The target was a helix-turn-helix domain containing protein from Planococcaceae.

Target sequence: MNYFLFEADDHDLNLIFSEEELEVFRELWSENISVRGIAEKMSRKTSEVALLVFDHAERGLIKQRDRSLHRL

Starting minibinder sequence: SPADRVASIARDELGDAFASFSLRQLNVYYAALFALGRRNPSRRRLARAFLRVMAEFVKPEHRGHAERVVREFRRRFLPGE

Co-folded model of the target and the binder:
């Protein structure tokens, strides 16, 4: 099942995420991997991951992290 | 609040990305957030919070437009606020 962040129409971003991709994102977030590192590991644009961060932060699915512990 | 949480996380995690965005990338975000505000009244304050953080970090040449986008979002979707 695909999870749609927004309607996929007026842009060159791929905002359709599989459930497996969401699980990977949440795991990498919990491991304190930077947003750019998450994008690299997921083979996604940083701009796509940034919108995913917005969505999950808004839903309470991720919490603010200690940036001093970032991993690559 | 959810809006405060979104703003805090975006400020901590996304500022460098917003500062690197071209005008084209910014316009994709503006379109997406306006579509969100149009389709989901309950998420309008959150979308505005995100737009406000973007305006803090965008390149100087984009700052005036980013501020106008925030005002237009409020005018269109959050009247009286």
């Amino acid at each position: 099942m695909n999870y749609f962040l927004f309607e996929a129409d007026d842009h060159d971003l791929n905002l359709i995420f599989s459930e497996e991709e969401l699980e990977v994102f949440r795991e990498l977030w919990s491991e304190n991997i930077s947003v750019r590192g998450i994008a690299e590991k997921m083979s996604r644009k940083t701009s796509e991951v940034a919108l995913l961060v917005f969505d999950h932060a808004e839903r309470g699915l991720i919490k603010q992290r200690d940036r001093s512990l970032h991993r690559l | 609040s959810p809006a405060d949480r979104v703003a805090s996380i975006a400020r901590d995690e996304l500022g460098d990305a917003f500062a690197s965005f071209s005008l084209r990338q910014l316009n994709v975000y503006y379109a997406a957030l306006f579509a969100l505000g149009r389709r989901n009244p309950s998420r309008r304050r959150l979308a505005r919070a995100f737009l406000r953080v973007m305006a803090e970090f965008v390149k100087p040449e984009h700052r005036g437009h980013a501020e106008r986008v925030v005002r237009e979002f409020r005018r269109r979707f959050l009247p009286g606020e």

All structures and outcomes here are computational predictions; none was measured.

## Mutant 1: p.Ala17Leu

With p.Ala17Leu in helix 1, the binder ranked far better than the starting design. Ala17 had only grazed target Arg36 and Thr46, whereas leucine packed against Thr46. The longer nonpolar side chain probably filled space that a methyl group could not. Binder Ala32 also gained contact with target His11. This mutant became the parent.

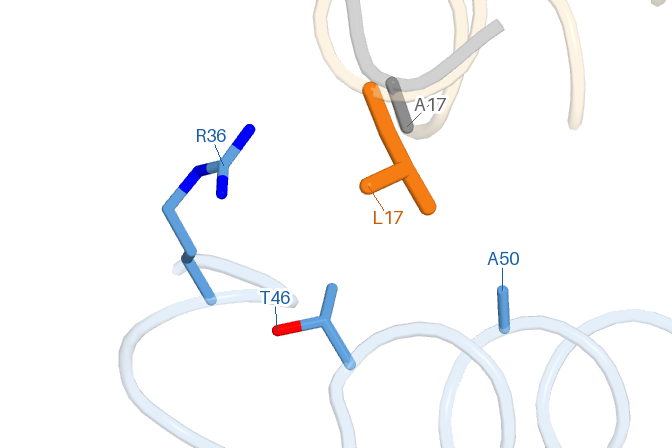
The p.Ala17Leu change near target Arg36, Thr46 and Ala50, with the old side chain gray, the new one orange and target residues blue. Throughout, dashed lines are the polar contacts of just the one model drawn; the text goes by what most predictions agree on, which may be fewer bonds.

## Mutant 2: p.Val28Asn and p.Tyr29Ile

Pairing p.Val28Asn with p.Tyr29Ile in helix 2 sent computed binding up sharply. Asn28 kept valine's contacts with target His11 and Leu13, and also lay against target Asp12 and hydrogen-bonded to its backbone. Ile29 gave up tyrosine's hydrogen bond to the backbone of target Ser47 but still rested against Ser47 and Leu51. In helix 1, binder Leu14 reached target Val53, while target Arg36 gained packing from binder Leu17 and a hydrogen bond from binder Ser20.

An amide may suit the exposed backbone of the target loop, and a smaller residue at position 29 may have let helix 1 settle closer, but neither change was tested alone. Both were carried forward in the new parent.

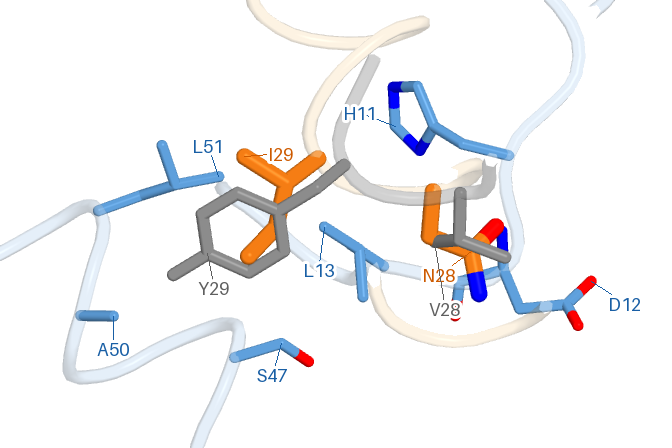
The p.Val28Asn and p.Tyr29Ile changes with target His11, Asp12, Leu13, Ser47, Ala50 and Leu51.

## Mutant 3: p.His65Val

The helix 4 change p.His65Val left computed binding essentially unchanged. Neither residue touched the target consistently in this comparison, which may explain the tolerance, although binder Val69 lost contact with target Phe6. The parent was kept.

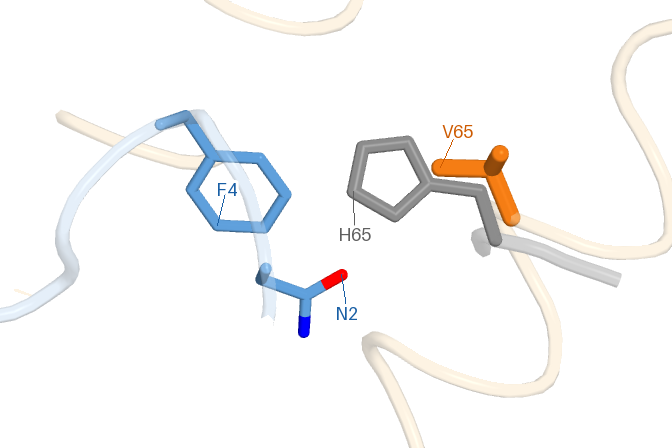
The p.His65Val change with target Asn2 and Phe4.

## Mutant 4: p.Arg76Glu

A charge reversal in helix 4, p.Arg76Glu, ranked level with the parent. Arg76 had formed a salt bridge with target Glu7, leaned on target Phe6 and hydrogen-bonded to its backbone. Glutamate kept none of this, and binder Val69 and Glu72 also came away from Phe6. These contacts apparently contributed little. The change was dropped.

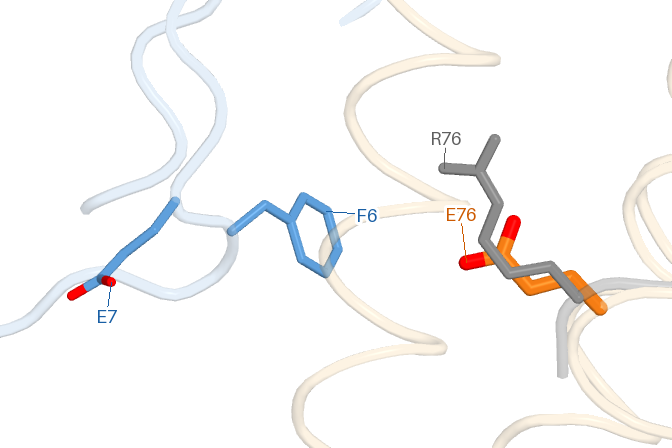
The p.Arg76Glu change with target Phe6 and Glu7.

## Mutant 5: p.Phe21Leu and p.Arg24Tyr

Together, p.Phe21Leu in the loop after helix 1 and p.Arg24Tyr in helix 2 were predicted neither to improve nor to impair binding. Phe21 had covered target Thr46 and Ser47, while leucine only brushed Ser47. Tyr24 replaced the salt bridge to target Asp12 with a hydrogen bond and packing. Binder Glu13 gained a salt bridge to target Arg67, and binder Leu17 lost target Arg36. Gains and losses may have cancelled, and neither change was retained.

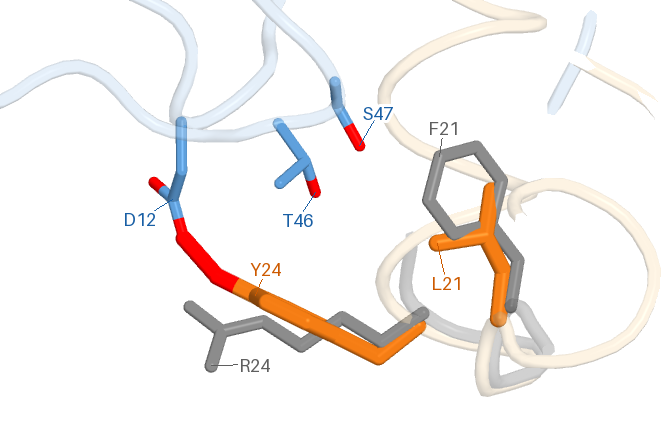
The p.Phe21Leu and p.Arg24Tyr changes with target Asp12, Thr46 and Ser47.

## Mutant 6: p.Arg5Lys

In helix 1, p.Arg5Lys was expected to leave affinity much as it was. Arginine had hydrogen-bonded to the backbone of target Ala57 and Glu58. Lysine preserved the charge but found no lasting partner, and binder Phe21 slipped off target Ser47. The backbone bonds therefore seemed dispensable. The parent stayed.

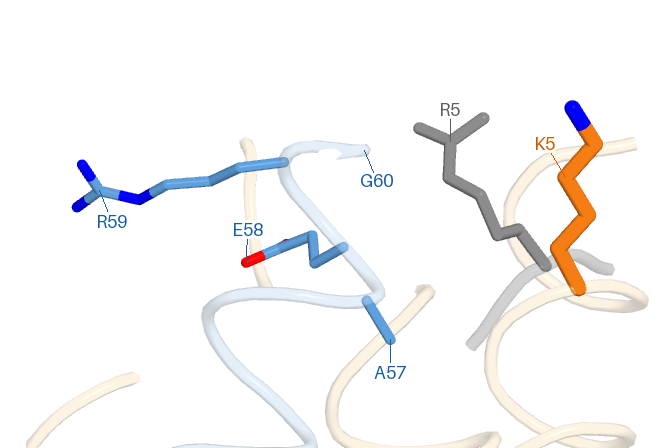
The p.Arg5Lys change with target Ala57, Glu58, Arg59 and Gly60.

## Mutant 7: p.Phe34Tyr and p.Val69Phe

The mutant combining p.Phe34Tyr in helix 2 with p.Val69Phe in helix 4 ranked alongside the parent. Both original residues had touched target Phe6. Tyr34 instead met target Leu5 and hydrogen-bonded to target Asn2, while Phe69 made no persistent contact. Binder Glu72 lost its packing with Phe6, and binder Arg76 its backbone bond there. The target's N-terminal stretch appeared to accept different arrangements without favoring one. Both changes were set aside.

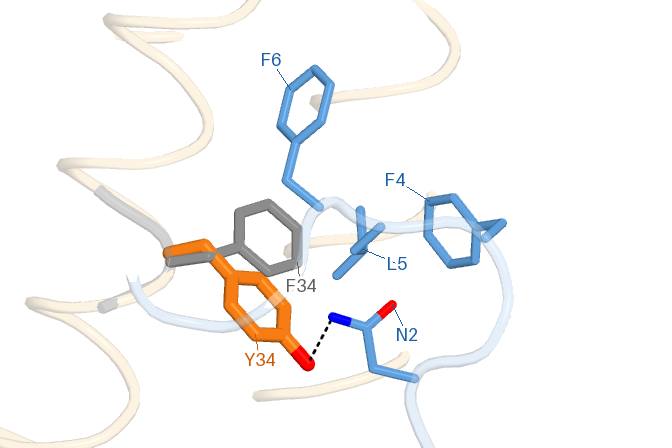
The p.Phe34Tyr change with target Asn2, Phe4, Leu5 and Phe6.

## Mutant 8: p.Glu13Asp

Computed binding held steady with p.Glu13Asp in helix 1. The shorter acid retained the packing against target Trp29 and the salt bridge to target Arg65, but lost a hydrogen bond to target His70. Nearby, binder Ile9 gained target Lys63, and binder Ser8 lost its hydrogen bond to target Gln64. Glutamate's extra reach seemed unimportant. The parent was retained.

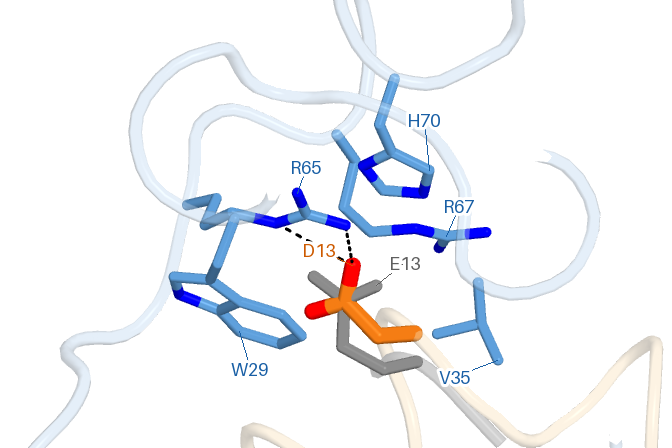
The p.Glu13Asp change with target Trp29, Val35, Arg65, Arg67 and His70.

## Mutant 9: p.Leu46Ser

The helix 3 change p.Leu46Ser was predicted to stabilize the complex. Serine touched target Phe54 and Glu58 just as leucine had, so its own contacts did not explain the result. Elsewhere, binder Pro2 reached Glu58, and target Gln64 gained a backbone hydrogen bond with binder Ser8 and packing from binder Asp12. Binder Arg76 lost its bond to the backbone of target Phe6. A small polar residue may have sat more easily beside the acidic Glu58 and left room for helix 1. This mutant became the parent.

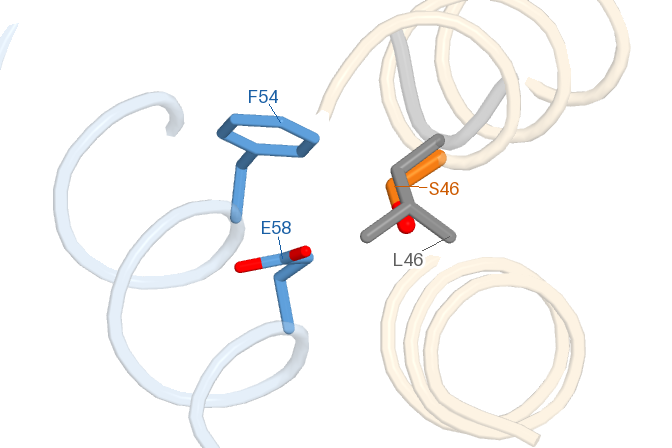
The p.Leu46Ser change with target Phe54 and Glu58.

## Mutant 10: p.Pro2Arg

At the start of helix 1, p.Pro2Arg made no appreciable difference to the ranking. Arginine kept proline's contact with target Glu58 and added a salt bridge to it. Binder Glu13 also paired with target Arg67, but binder Arg76 parted from target Glu7, and binder Asp12 from target Gln64. Surface ion pairs compete with water, which may have limited any benefit. The change was not kept.

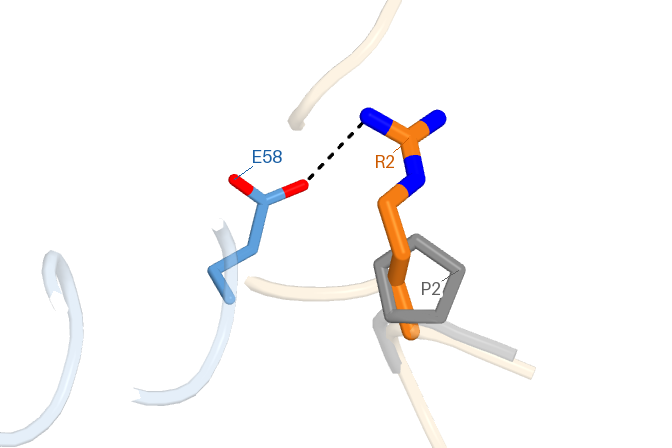
The p.Pro2Arg change with target Glu58.

## Mutant 11: p.Arg5Thr

The p.Arg5Thr change in helix 1 was predicted neither to stabilize nor to destabilize the complex. Threonine only skimmed target Ala57, without arginine's hydrogen bonds to the backbone of Ala57 and Glu58. Helix 4 also lost packing against target Phe6 and Glu7. As with lysine, the result suggested that position 5 carried little of the interface. Arg5 remained.

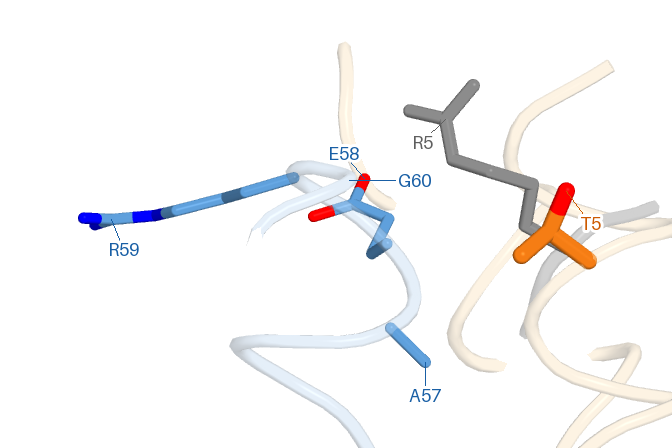
The p.Arg5Thr change with target Ala57, Glu58, Arg59 and Gly60.

## Mutant 12: p.Ala47Leu

With p.Ala47Leu in helix 3, computed binding stayed near the parent's. Leucine settled against target Phe54, which alanine had scarcely reached. In helix 2, binder Ala32 gained target His11, Asn28 traded packing for a hydrogen bond at target Asp12, and Ile29 lost target Leu51. Binder Phe21 also left target Ser47. The added bulk may have redistributed contacts without tightening the overall fit. The parent was kept.

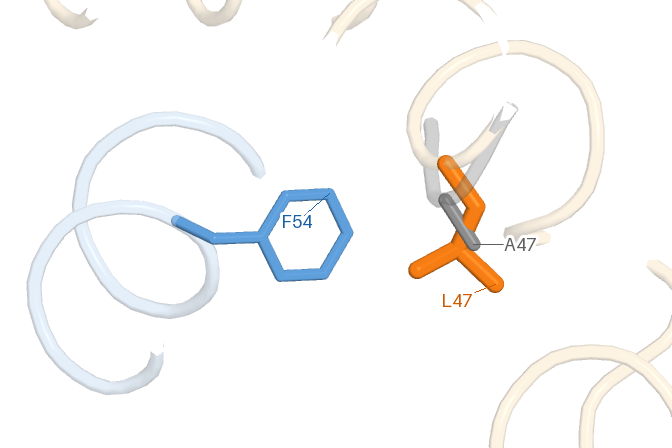
The p.Ala47Leu change with target Phe54.

## Mutant 13: p.Phe50Tyr

Adding a hydroxyl in helix 3 through p.Phe50Tyr had no clear effect on expected affinity. The ring stayed against target Phe54, while its packing with target Ala50 gave way to a hydrogen bond to that residue's backbone. The bond may only have repaid the cost of removing water from the hydroxyl. Phe50 was retained.

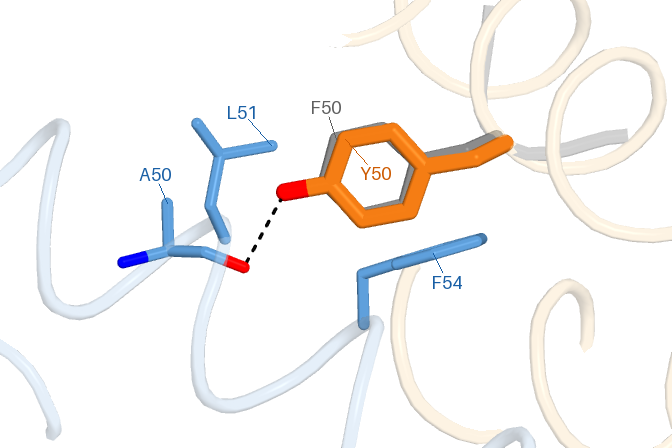
The p.Phe50Tyr change with target Ala50, Leu51 and Phe54.

## Mutant 14: p.Ser42Gly and p.Arg76Glu

Combining p.Ser42Gly in helix 3 with p.Arg76Glu in helix 4 produced a near tie with the parent. Position 42 remained at the fringe of target Glu58. Glu76 again lost the salt bridge to target Glu7, and binder Phe34, Arg38 and Val69 lost contacts with target Phe6. This agreed with mutant 4 in suggesting that the patch mattered little. Neither change was carried forward.

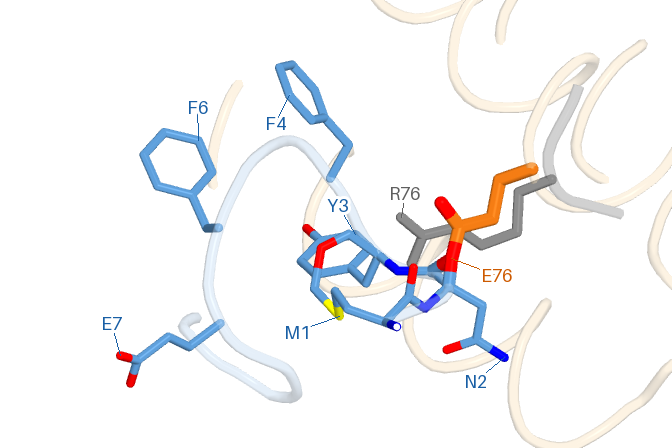
The p.Arg76Glu change with the target's N-terminal residues, including Phe4, Phe6 and Glu7.

## Mutant 15: p.Val69Ala

Trimming a helix 4 side chain with p.Val69Ala was neutral for predicted binding. Alanine no longer reached target Phe6, and binder Phe34 and Arg38 lost their contacts with it too. Binder Leu36 met Phe6 instead, and binder Arg39 met target Glu7, so helix 2 may have compensated. The parent was unchanged.

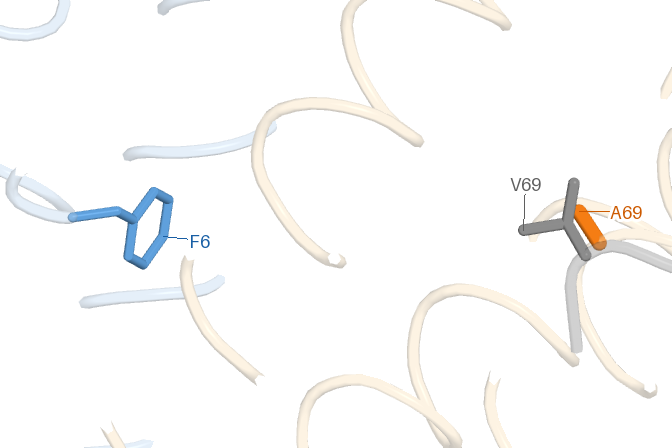
The p.Val69Ala change with target Phe6.

## Mutant 16: p.Glu13Val

The helix 1 mutant p.Glu13Val ranked neither better nor worse than the parent. Valine gave up the salt bridge to target Arg65, stayed against target Trp29 and added target Val35. Glutamate, aspartate and valine all touched Trp29, so that packing may matter more than charge, although no mutant removed it. Glu13 was kept.

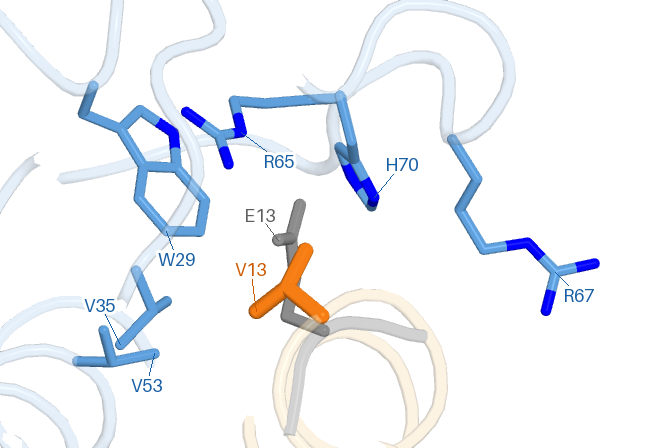
The p.Glu13Val change with target Trp29, Val35, Val53, Arg65, Arg67 and His70.

## Mutant 17: p.Arg43Tyr

Computed binding hardly moved with p.Arg43Tyr in helix 3. Arginine had formed salt bridges with target Asp55 and Glu58. Tyrosine hydrogen-bonded to Asp55 and lay against target Phe54 and Glu58, plausibly substituting ring packing for charge pairing. Farther away, binder Arg76 lost target Glu7. The change was not adopted.

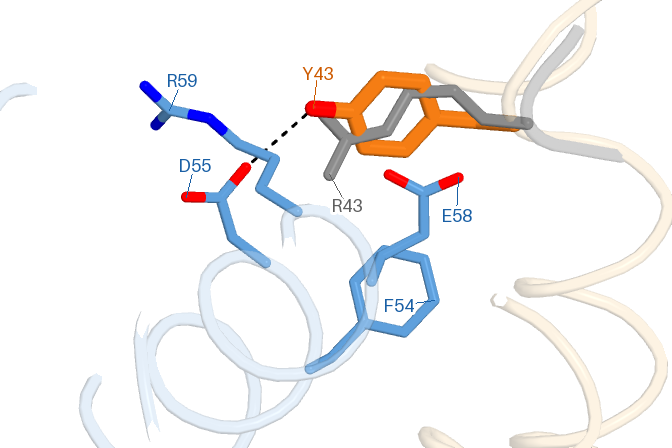
The p.Arg43Tyr change with target Phe54, Asp55, Glu58 and Arg59.

## Mutant 18: p.Glu72Thr

In helix 4, p.Glu72Thr left the predicted stability of the complex essentially unaltered. Glutamate had rested against target Phe6, whereas the shorter threonine had no regular partner, and binder Arg76 lost its packing with target Glu7. This helix again appeared peripheral. The parent was retained.

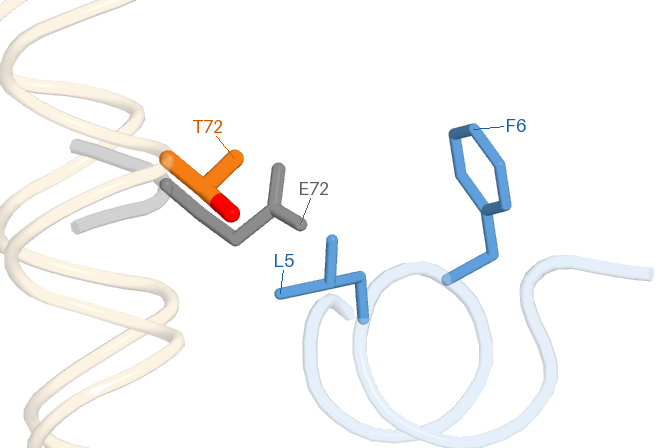
The p.Glu72Thr change with target Leu5 and Phe6.

## The resulting design

Mutant 9 was the best overall. It carried p.Ala17Leu, p.Val28Asn, p.Tyr29Ile and p.Leu46Ser, ranked far better than the start and had a confidently predicted interface.

Final sequence: SPADRVASIARDELGDLFASFSLRQLNNIYAALFALGRRNPSRRRSARAFLRVMAEFVKPEHRGHAERVVREFRRRFLPGE

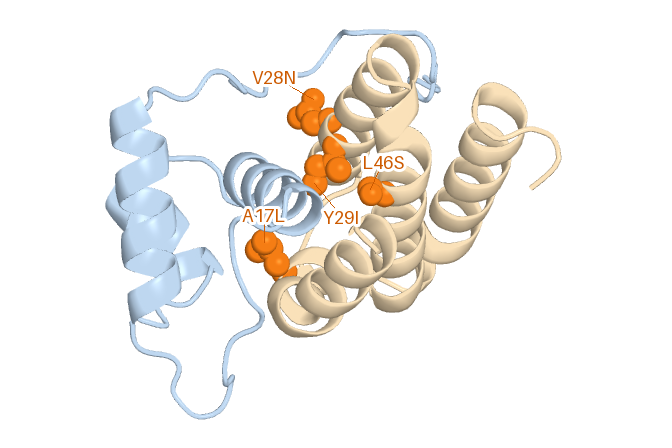
The whole final complex, with the target pale blue, the binder pale orange and the side chains that differ from the start as orange spheres.

## What the predictions favor

The favored design laid a largely nonpolar face across the target's helices. Binder Val6, Leu33 and Phe50 gathered around target Phe54, binder Ile9 met target Trp29 and Ala57, and binder Leu14 covered target Val35, Ala50 and Val53. Of these positions only 50 was varied, and it accepted either aromatic ring, so their importance was inferred from contacts alone.

The predictions favor a hydrophobic residue at binder position 17 that is long enough to reach target Thr46, as leucine is. They favor asparagine at 28, bonding to the backbone of target Asp12, together with isoleucine at 29 against target Ser47 and Leu51, with support only for the pair. At binder position 46, beside target Phe54 and Glu58, they prefer small, polar serine to leucine.

No mutant ranked clearly worse than its parent, so the choices to avoid are the outranked starting ones: alanine at 17, valine at 28 combined with tyrosine at 29, and leucine at 46. The predictions also give little reason to pursue extra salt bridges at the rim, more bulk at binder position 47, or helix 4 contacts with target Phe6 and Glu7, all of which came or went without shifting computed binding.